# A nanobody against a helical surface of an EthD domain

The binder, a nanobody, covers a mostly helical surface of an EthD domain-containing protein from Eurotiomycetes, where nonpolar side chains lie beside charged ones.

Target sequence: MAITVTVLYANVLDGRVDVQKYLTGHAPKVIKEMGPFGLRGVRAVQLHGSPIKPGADKQYLLQVALDWDSLEAFNVAFKATSEKLMADIDSFSNLSPLIMYGEIILEEKFQFM

Starting binder: QVQLQESGGGLVQPGGSLRLSCSASGSSFSIVIMGWYRQALGKQRELVANIDTEGETKYIDSVKGRFTISRDNAKNMVYLQMNSLKPEDTAVYFCNALVLFRGERTILRTYWGQGTQVTVSS

The two are predicted to dock like this:
């Protein structure tokens, strides 16, 4: 059952996420280390707050989605790589991210919209 | 824009060897990870091996000890030496590159080659 692991970096006092260091260092390392375990895709979104409630507090700074064939595939990958990859978070952030997963229940791409 | 071109596929008997090559060309870019993926008929594309700029490699278990990935950073080339080939290695092999474009906004993007067929059969 295909899943996405969602990683969120909260917008808390004195929290920081260096998106450039994420892109140049951390993201490539995740892709390299987790690829042999069946990482299918990565999407990272720099968050800017609400487009429909201007002035509302920005709750998160960065969202990363990691796609997997199953929770079991992710668990094997995480057990093998987490010490290195979780330690590497310090290279671009001072936050402990929230990590959750869910089943992919709809995925459609509409080209030329 | 980056273009990847594979070569070196073909028909080989079990136990034989093949060497795949992939060249990367295009405008100003930095390749941070190069790799090989394969897709057997009726199966999902899977990683075979990858290599970073420092030469550190990762392999799937089924090819360890038989396949060797290497790269020439100066020439933007990646190679896959495939030894002791088995029928289950039959697939289309795709070169892959994770490319970094630096500027006011850093962009990280994946590029794929067109694929080269490897067939292992008696």
């Amino acid at each position: 059952m295909a899943i996405t692991v969602t990683v969120l970096y909260a917008n808390v006092l004195d929290g920081r996420v260096d998106v450039q260091k994420y892109l140049t260092g951390h993201a490539p390392k995740v892709i390299k280390e987790m690829g042999p375990f069946g990482l299918r895709g990565v999407r990272a979104v720099q968050l800017h707050g609400s487009p429909i409630k201007p002035g509302a507090d920005k709750q998160y700074l960065l969202q990363v989605a990691l796609d997997w064939d199953s929770l079991e595939a992710f668990n094997v990958a995480f057990k093998a790589t987490s010490e290195k990859l979780m330690a590497d978070i310090d290279s671009f952030s001072n936050l402990s991210p929230l990590i959750m997963y869910g089943e992919i229940i709809l995925e459609e791409k509409f080209q030329f919209m | 824009q980056v273009q990847l071109q594979e070569s070196g596929g073909g028909l080989v008997q079990p136990g034989g060897s093949l060497r795949l090559s992939c060249s990367a060309s295009g405008s100003s870019f930095s390749i941070v990870i190069m790799g090989w993926y394969r897709q057997a008929l009726g199966k999902q594309r899977e990683l075979v091996a990858n290599i970073d700029t420092e030469g550190e490699t990762k392999y799937i278990d089924s090819v360890k000890g038989r396949f060797t990935i290497s790269r020439d950073n100066a020439k933007n080339m990646v190679y896959l030496q495939m030894n002791s080939l088995k029928p289950e290695d039959t697939a289309v092999y795709f070169c892959n590159a994770l490319v970094l474009f630096r500027g006011e906004r850093t962009i990280l993007r994946t590029y794929w080659g067109q694929g080269t067929q490897v067939t292992v059969s008696s």

Numbering is sequential along each chain and follows no antibody scheme. All structures and outcomes are computed, so experiments could show different effects on binding. Each mutant adds substitutions to the working design, the best binder so far.

## CDR2 and CDR3 along the helical surface

What follows from K to F at position 58 and L to M at position 108?

Prediction: The modelled interface deteriorates sharply. Binder K58, in CDR2, had a salt bridge with target E33, while binder L108, in CDR3, lay against target L23 and P28. The mutant cannot be placed reliably, so its contacts are unknown.

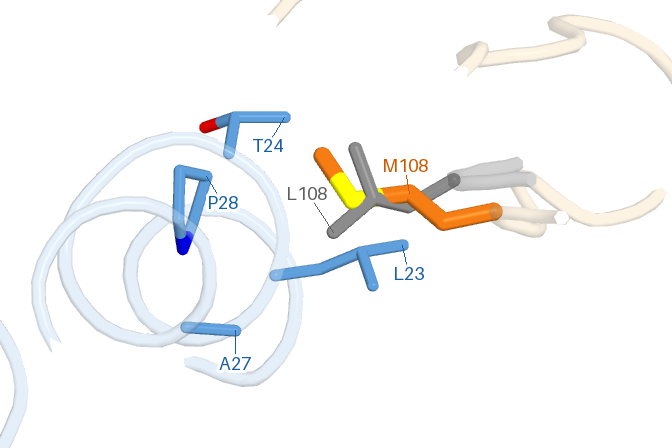
L to M at position 108 (old side chain gray, new orange), with target L23 and P28 (blue). Throughout, dashed lines are the polar contacts of just the one model drawn; some don't hold up in repeat predictions, and the text doesn't count them.

How do N to A at position 50 and Y to N at position 59 fare?

Prediction: Predicted binding is greatly reduced. Binder N50 hydrogen-bonded to the backbone of target K32, whereas alanine only grazes that residue. Position 59 skims target P36 either way, making the lost bond the likelier cause.

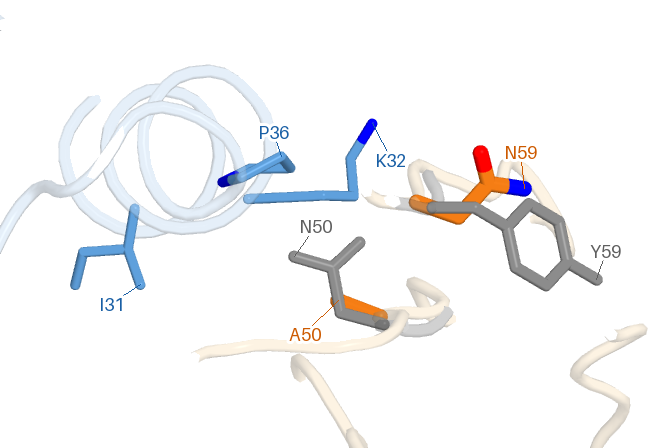
N to A at position 50 and Y to N at position 59, with target K32 and P36.

What about D to Y at position 52 and K to P at position 58?

Prediction: Expected binding is much reduced, and the pose is uncertain. Neither new residue can keep the former salt bridges, from binder D52 to target K32 and binder K58 to target E33.

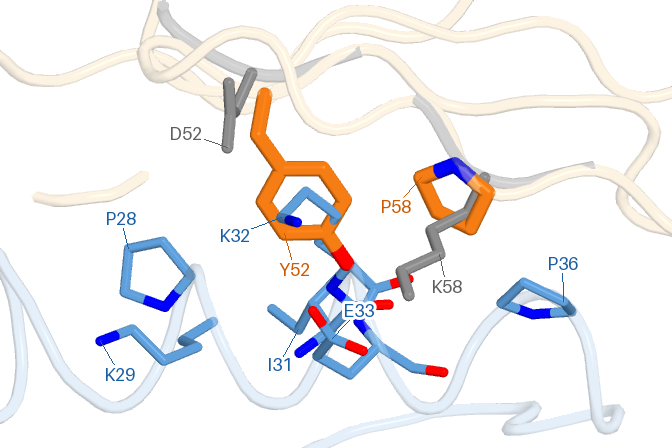
D to Y at position 52 and K to P at position 58, overlaid on the earlier pose near target K32 and E33.

What do E to V at position 56 and L to K at position 108 do?

Prediction: The modelled interface deteriorates badly, leaving no dependable pose. Valine cannot replace binder E56's salt bridges to target K32 and K84, and lysine may suit nonpolar target L23 and P28 poorly.

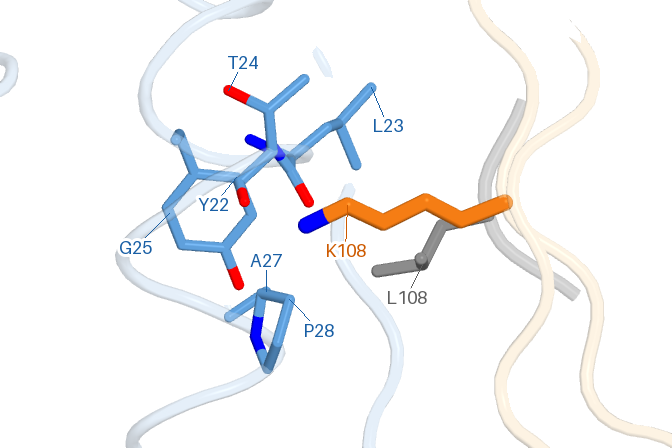
L to K at position 108, overlaid on the earlier pose near target L23 and P28.

What happens with N to D at position 50 and R to N at position 102?

Prediction: Computed binding is strongly reduced, with placement unresolved. Binder R102 only brushed target T24. Aspartate lacks asparagine's hydrogen-bond donor, which the backbone of target K32 may need.

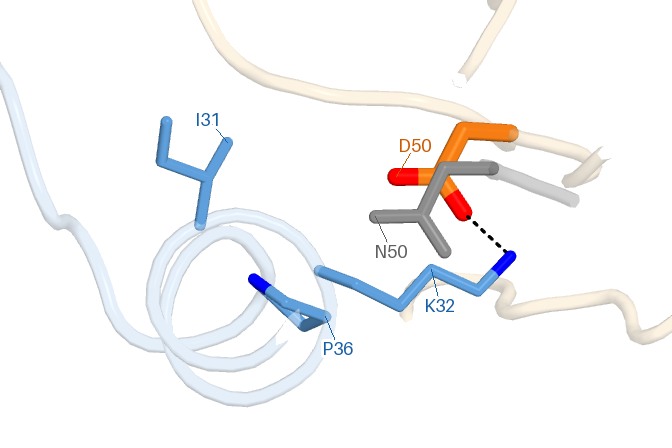
N to D at position 50, with target I31, K32 and P36.

How does K to N at position 58 combine with L to S at position 100?

Prediction: Predicted binding is greatly reduced. Position 58 trades its salt bridge for a hydrogen bond to target K32's backbone. Small, polar serine loses leucine's packing against target T24. Binder L98 also leaves target I31, and binder T106 loses its hydrogen bond to target Q20, suggesting that CDR3 loosens.

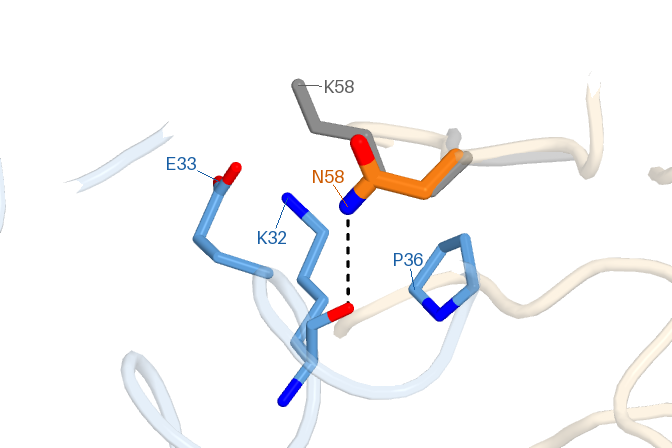
K to N at position 58, with target K32, E33 and P36.

## CDR1 and CDR2 around target K32

What follows from I to V at position 31 and T to A at position 57?

Prediction: Predicted binding is improved, and this mutant becomes the working design. Neither binder position touches the target steadily before or after, so the contacts do not explain the gain.

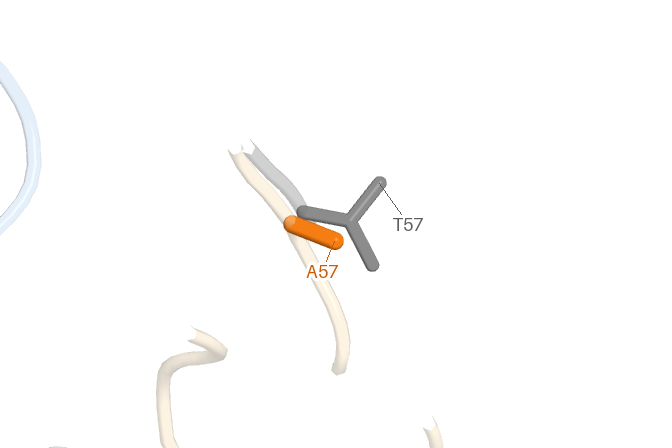
T to A at position 57, with no target residue near enough to draw.

What about V to L at position 32 and N to D at position 50?

Prediction: The modelled interface deteriorates severely, and no trustworthy pose emerges. Binder V32, in CDR1, rested on target P28. Leucine might crowd that spot, while aspartate again removes the donor facing target K32.

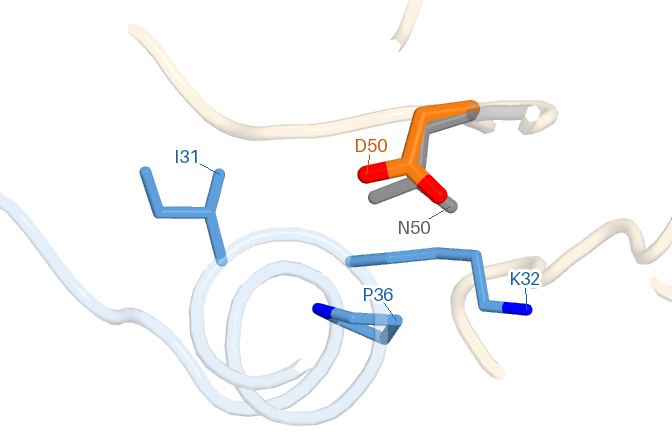
N to D at position 50, overlaid on the earlier pose near target K32.

How do N to Q at position 50 and E to W at position 56 fare?

Prediction: Expected binding is sharply reduced, and the new contacts are uncertain. Glutamine keeps an amide but may be too long for the bond to target K32's backbone. Bulky tryptophan cannot form glutamate's salt bridges.

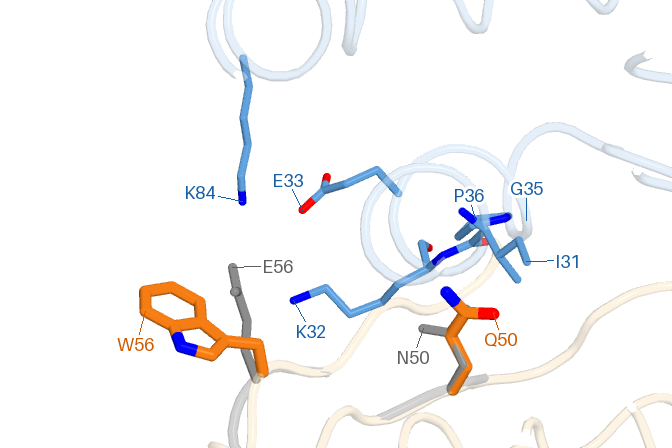
N to Q at position 50 and E to W at position 56, with target K32 and K84.

What do I to Q at position 33 and N to E at position 50 do?

Prediction: The modelled interface deteriorates greatly, without a reliable placement. Both original residues pressed against target K32. Glutamine may match that lysine's hydrocarbon stem less well, and glutamate offers its backbone no donor.

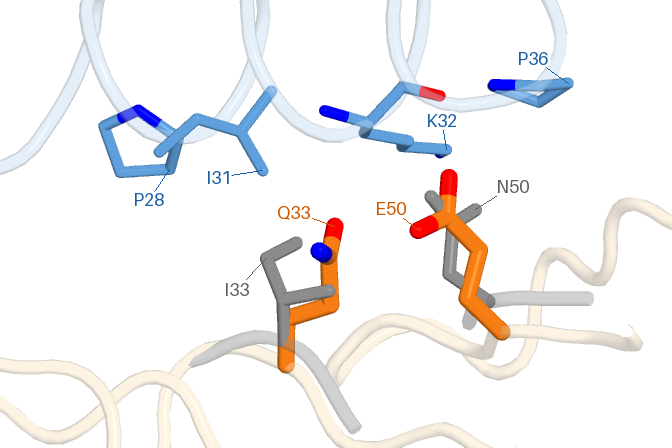
I to Q at position 33 and N to E at position 50, with target P28 and K32.

What happens with N to D at position 50 and R to Q at position 102?

Prediction: Computed binding is much reduced. Position 50 loses its hydrogen bond and the pose shifts, parting binder framework residues R45 and L47 from target R40, G35 and P36. New contacts, including a hydrogen bond from binder Q102 to target Q20, apparently cannot compensate.

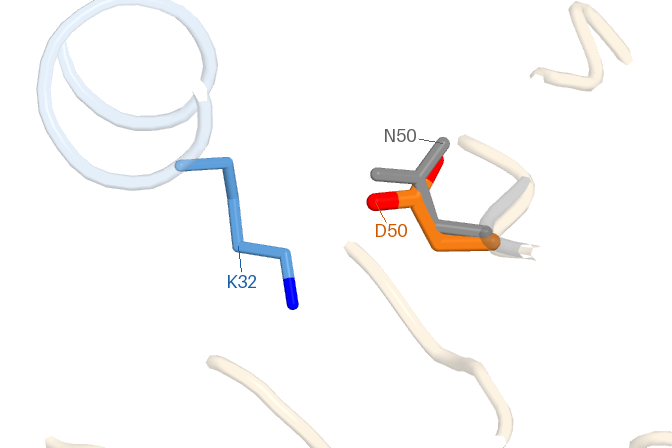
N to D at position 50 near target K32, with the old binder overlaid on the new pose.

How does D to E at position 52 combine with Y to W at position 59?

Prediction: Predicted binding is strongly reduced, with the pose in doubt. Glutamate keeps the charge that paired with target K32, so its extra length may matter, as may tryptophan's bulk where tyrosine grazed target P36.

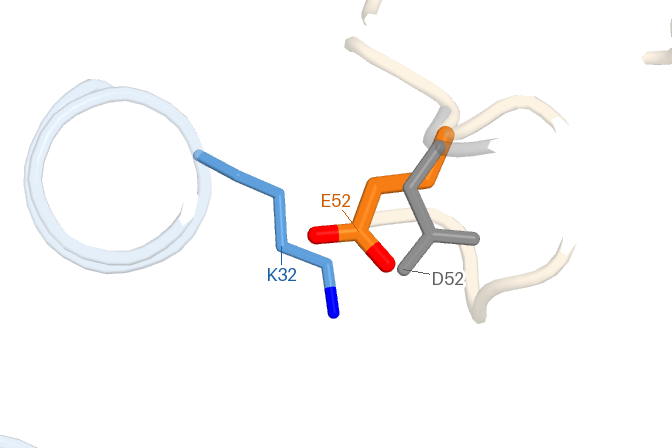
D to E at position 52, with target K32.

What about D to R at position 52 and E to D at position 56?

Prediction: The modelled interface deteriorates sharply, and the binder's placement is unclear. Both original acids paired with target K32. Arginine may repel that lysine, and the shorter aspartate may not reach it.

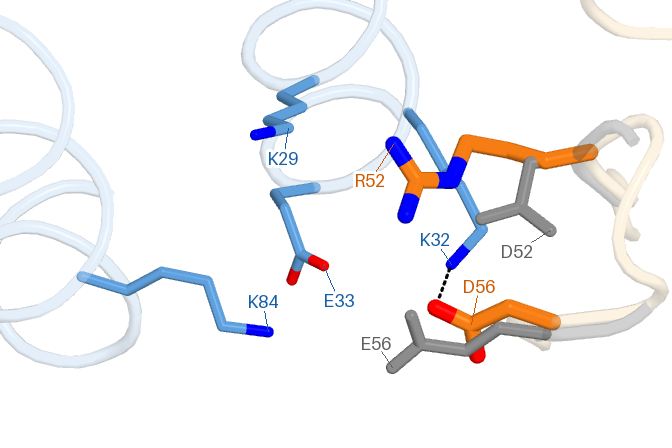
D to R at position 52 and E to D at position 56, with target K32 and K84.

What follows from I to V at position 33 and K to G at position 58?

Prediction: The modelled interface improves, and both substitutions join the working design. Binder V33 still meets target K32. Glycine gives up the salt bridge to target E33, and binder D52 loses its bridge to target K32, but binder N50 now also rests against target P36. Smaller side chains may allow a closer fit, though neither substitution is tested alone.

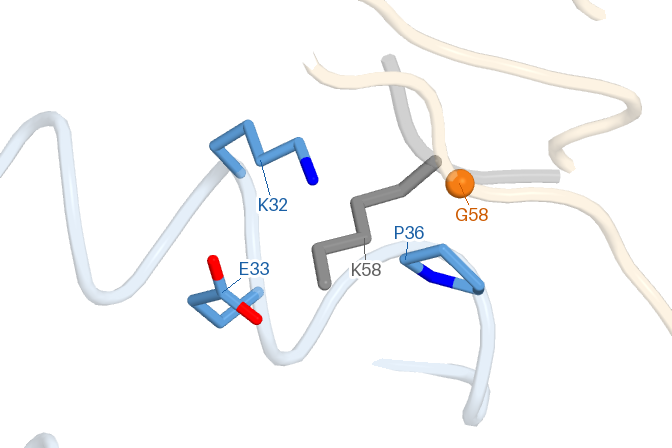
K to G at position 58, with target K32, E33 and P36.

## The CDR3 leucines

How do L to M at position 98 and L to Y at position 100 fare?

Prediction: Expected binding is greatly reduced. Binder M98 keeps target I31 but loses target P28, while binder Y100 still meets target T24. Binder V33 moves from target K32 to P28, and binder N50 leaves target P36, so the longer side chains may disturb the wider fit.

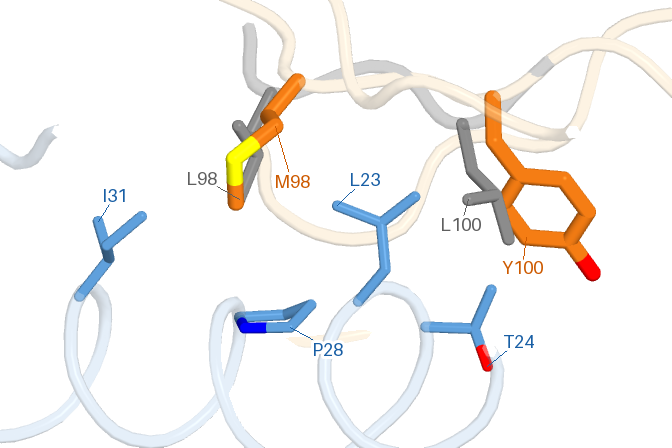
L to M at position 98 and L to Y at position 100, with target T24, P28 and I31.

## The CDR2 acids

What do D to Q at position 52 and Y to V at position 59 do?

Prediction: The modelled interface deteriorates severely, yielding no credible pose. Binder D52 still lay against target K32, while binder Y59 hardly reached target P36. Aspartate's size or charge may matter even without a salt bridge, or tyrosine may support the binder's fold.

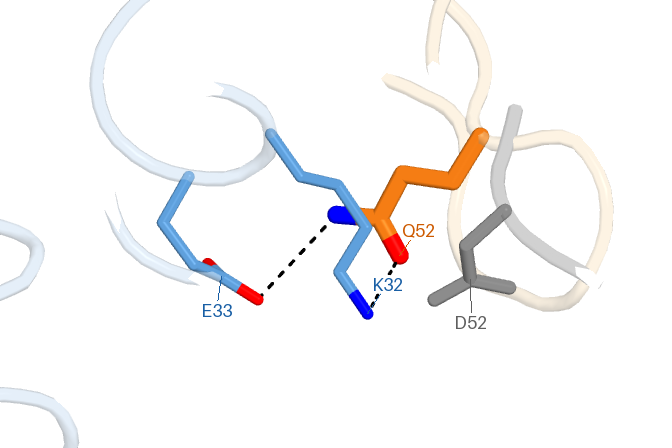
D to Q at position 52, with target K32 and E33.

What happens with E to D at position 56 and A to T at position 57?

Prediction: Predicted binding is essentially unchanged, so the working design stays. Position 56 loses its salt bridge to target K84 but escapes the like charge of target E33, and binder T57's backbone gains a hydrogen bond to target K32. These effects may cancel.

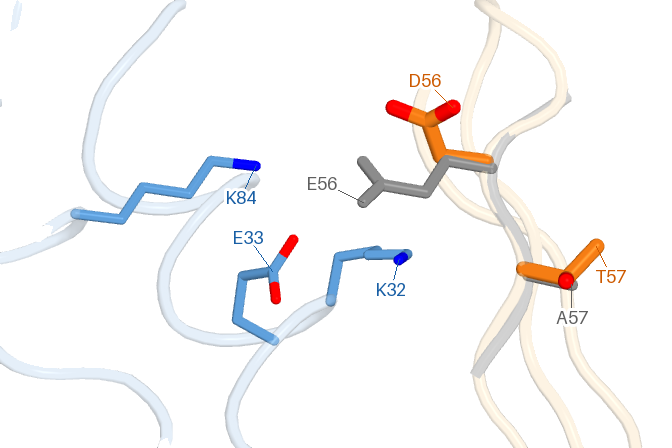
E to D at position 56 and A to T at position 57, with target K32, E33 and K84.

## The whole interface

The best design carries V31, V33, A57 and G58. Its interface is modelled with confidence, and predicted binding is greatly improved over the start.

Final binder: QVQLQESGGGLVQPGGSLRLSCSASGSSFSVVVMGWYRQALGKQRELVANIDTEGEAGYIDSVKGRFTISRDNAKNMVYLQMNSLKPEDTAVYFCNALVLFRGERTILRTYWGQGTQVTVSS

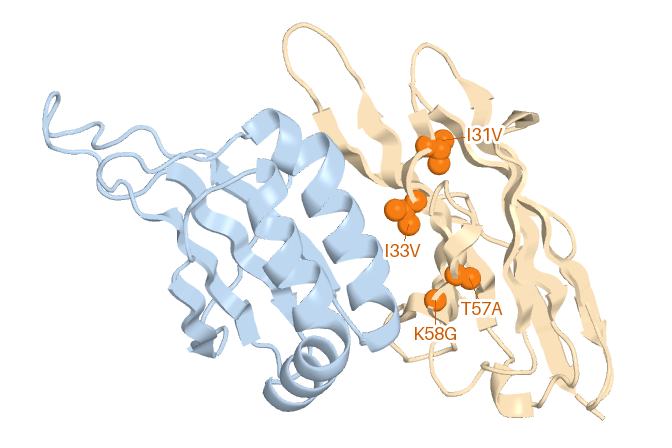
The final complex, with the target pale blue, the binder pale orange and side chains that differ from the start as orange spheres.

Substitutions come in pairs, so preferences at single positions are inferences. The predictions favor surrounding target K32 with a compact nonpolar residue at binder position 33, asparagine at 50 and aspartate at 52. They also favor nonpolar cover for target T24, P28 and I31 from binder V32, L98, L100 and L108, and for target P36 from binder L47 and I60. At the edges, binder T106 hydrogen-bonds to target Q20, and binder Q44 and R45 to target R40.

The salt bridges from binder positions 56 and 58 appear dispensable, with either acid accepted at 56 and glycine at 58. The predictions favor leaving binder N50 and D52 alone, since even close relatives appear only in much poorer mutants, and avoiding polar or longer replacements for the CDR3 leucines.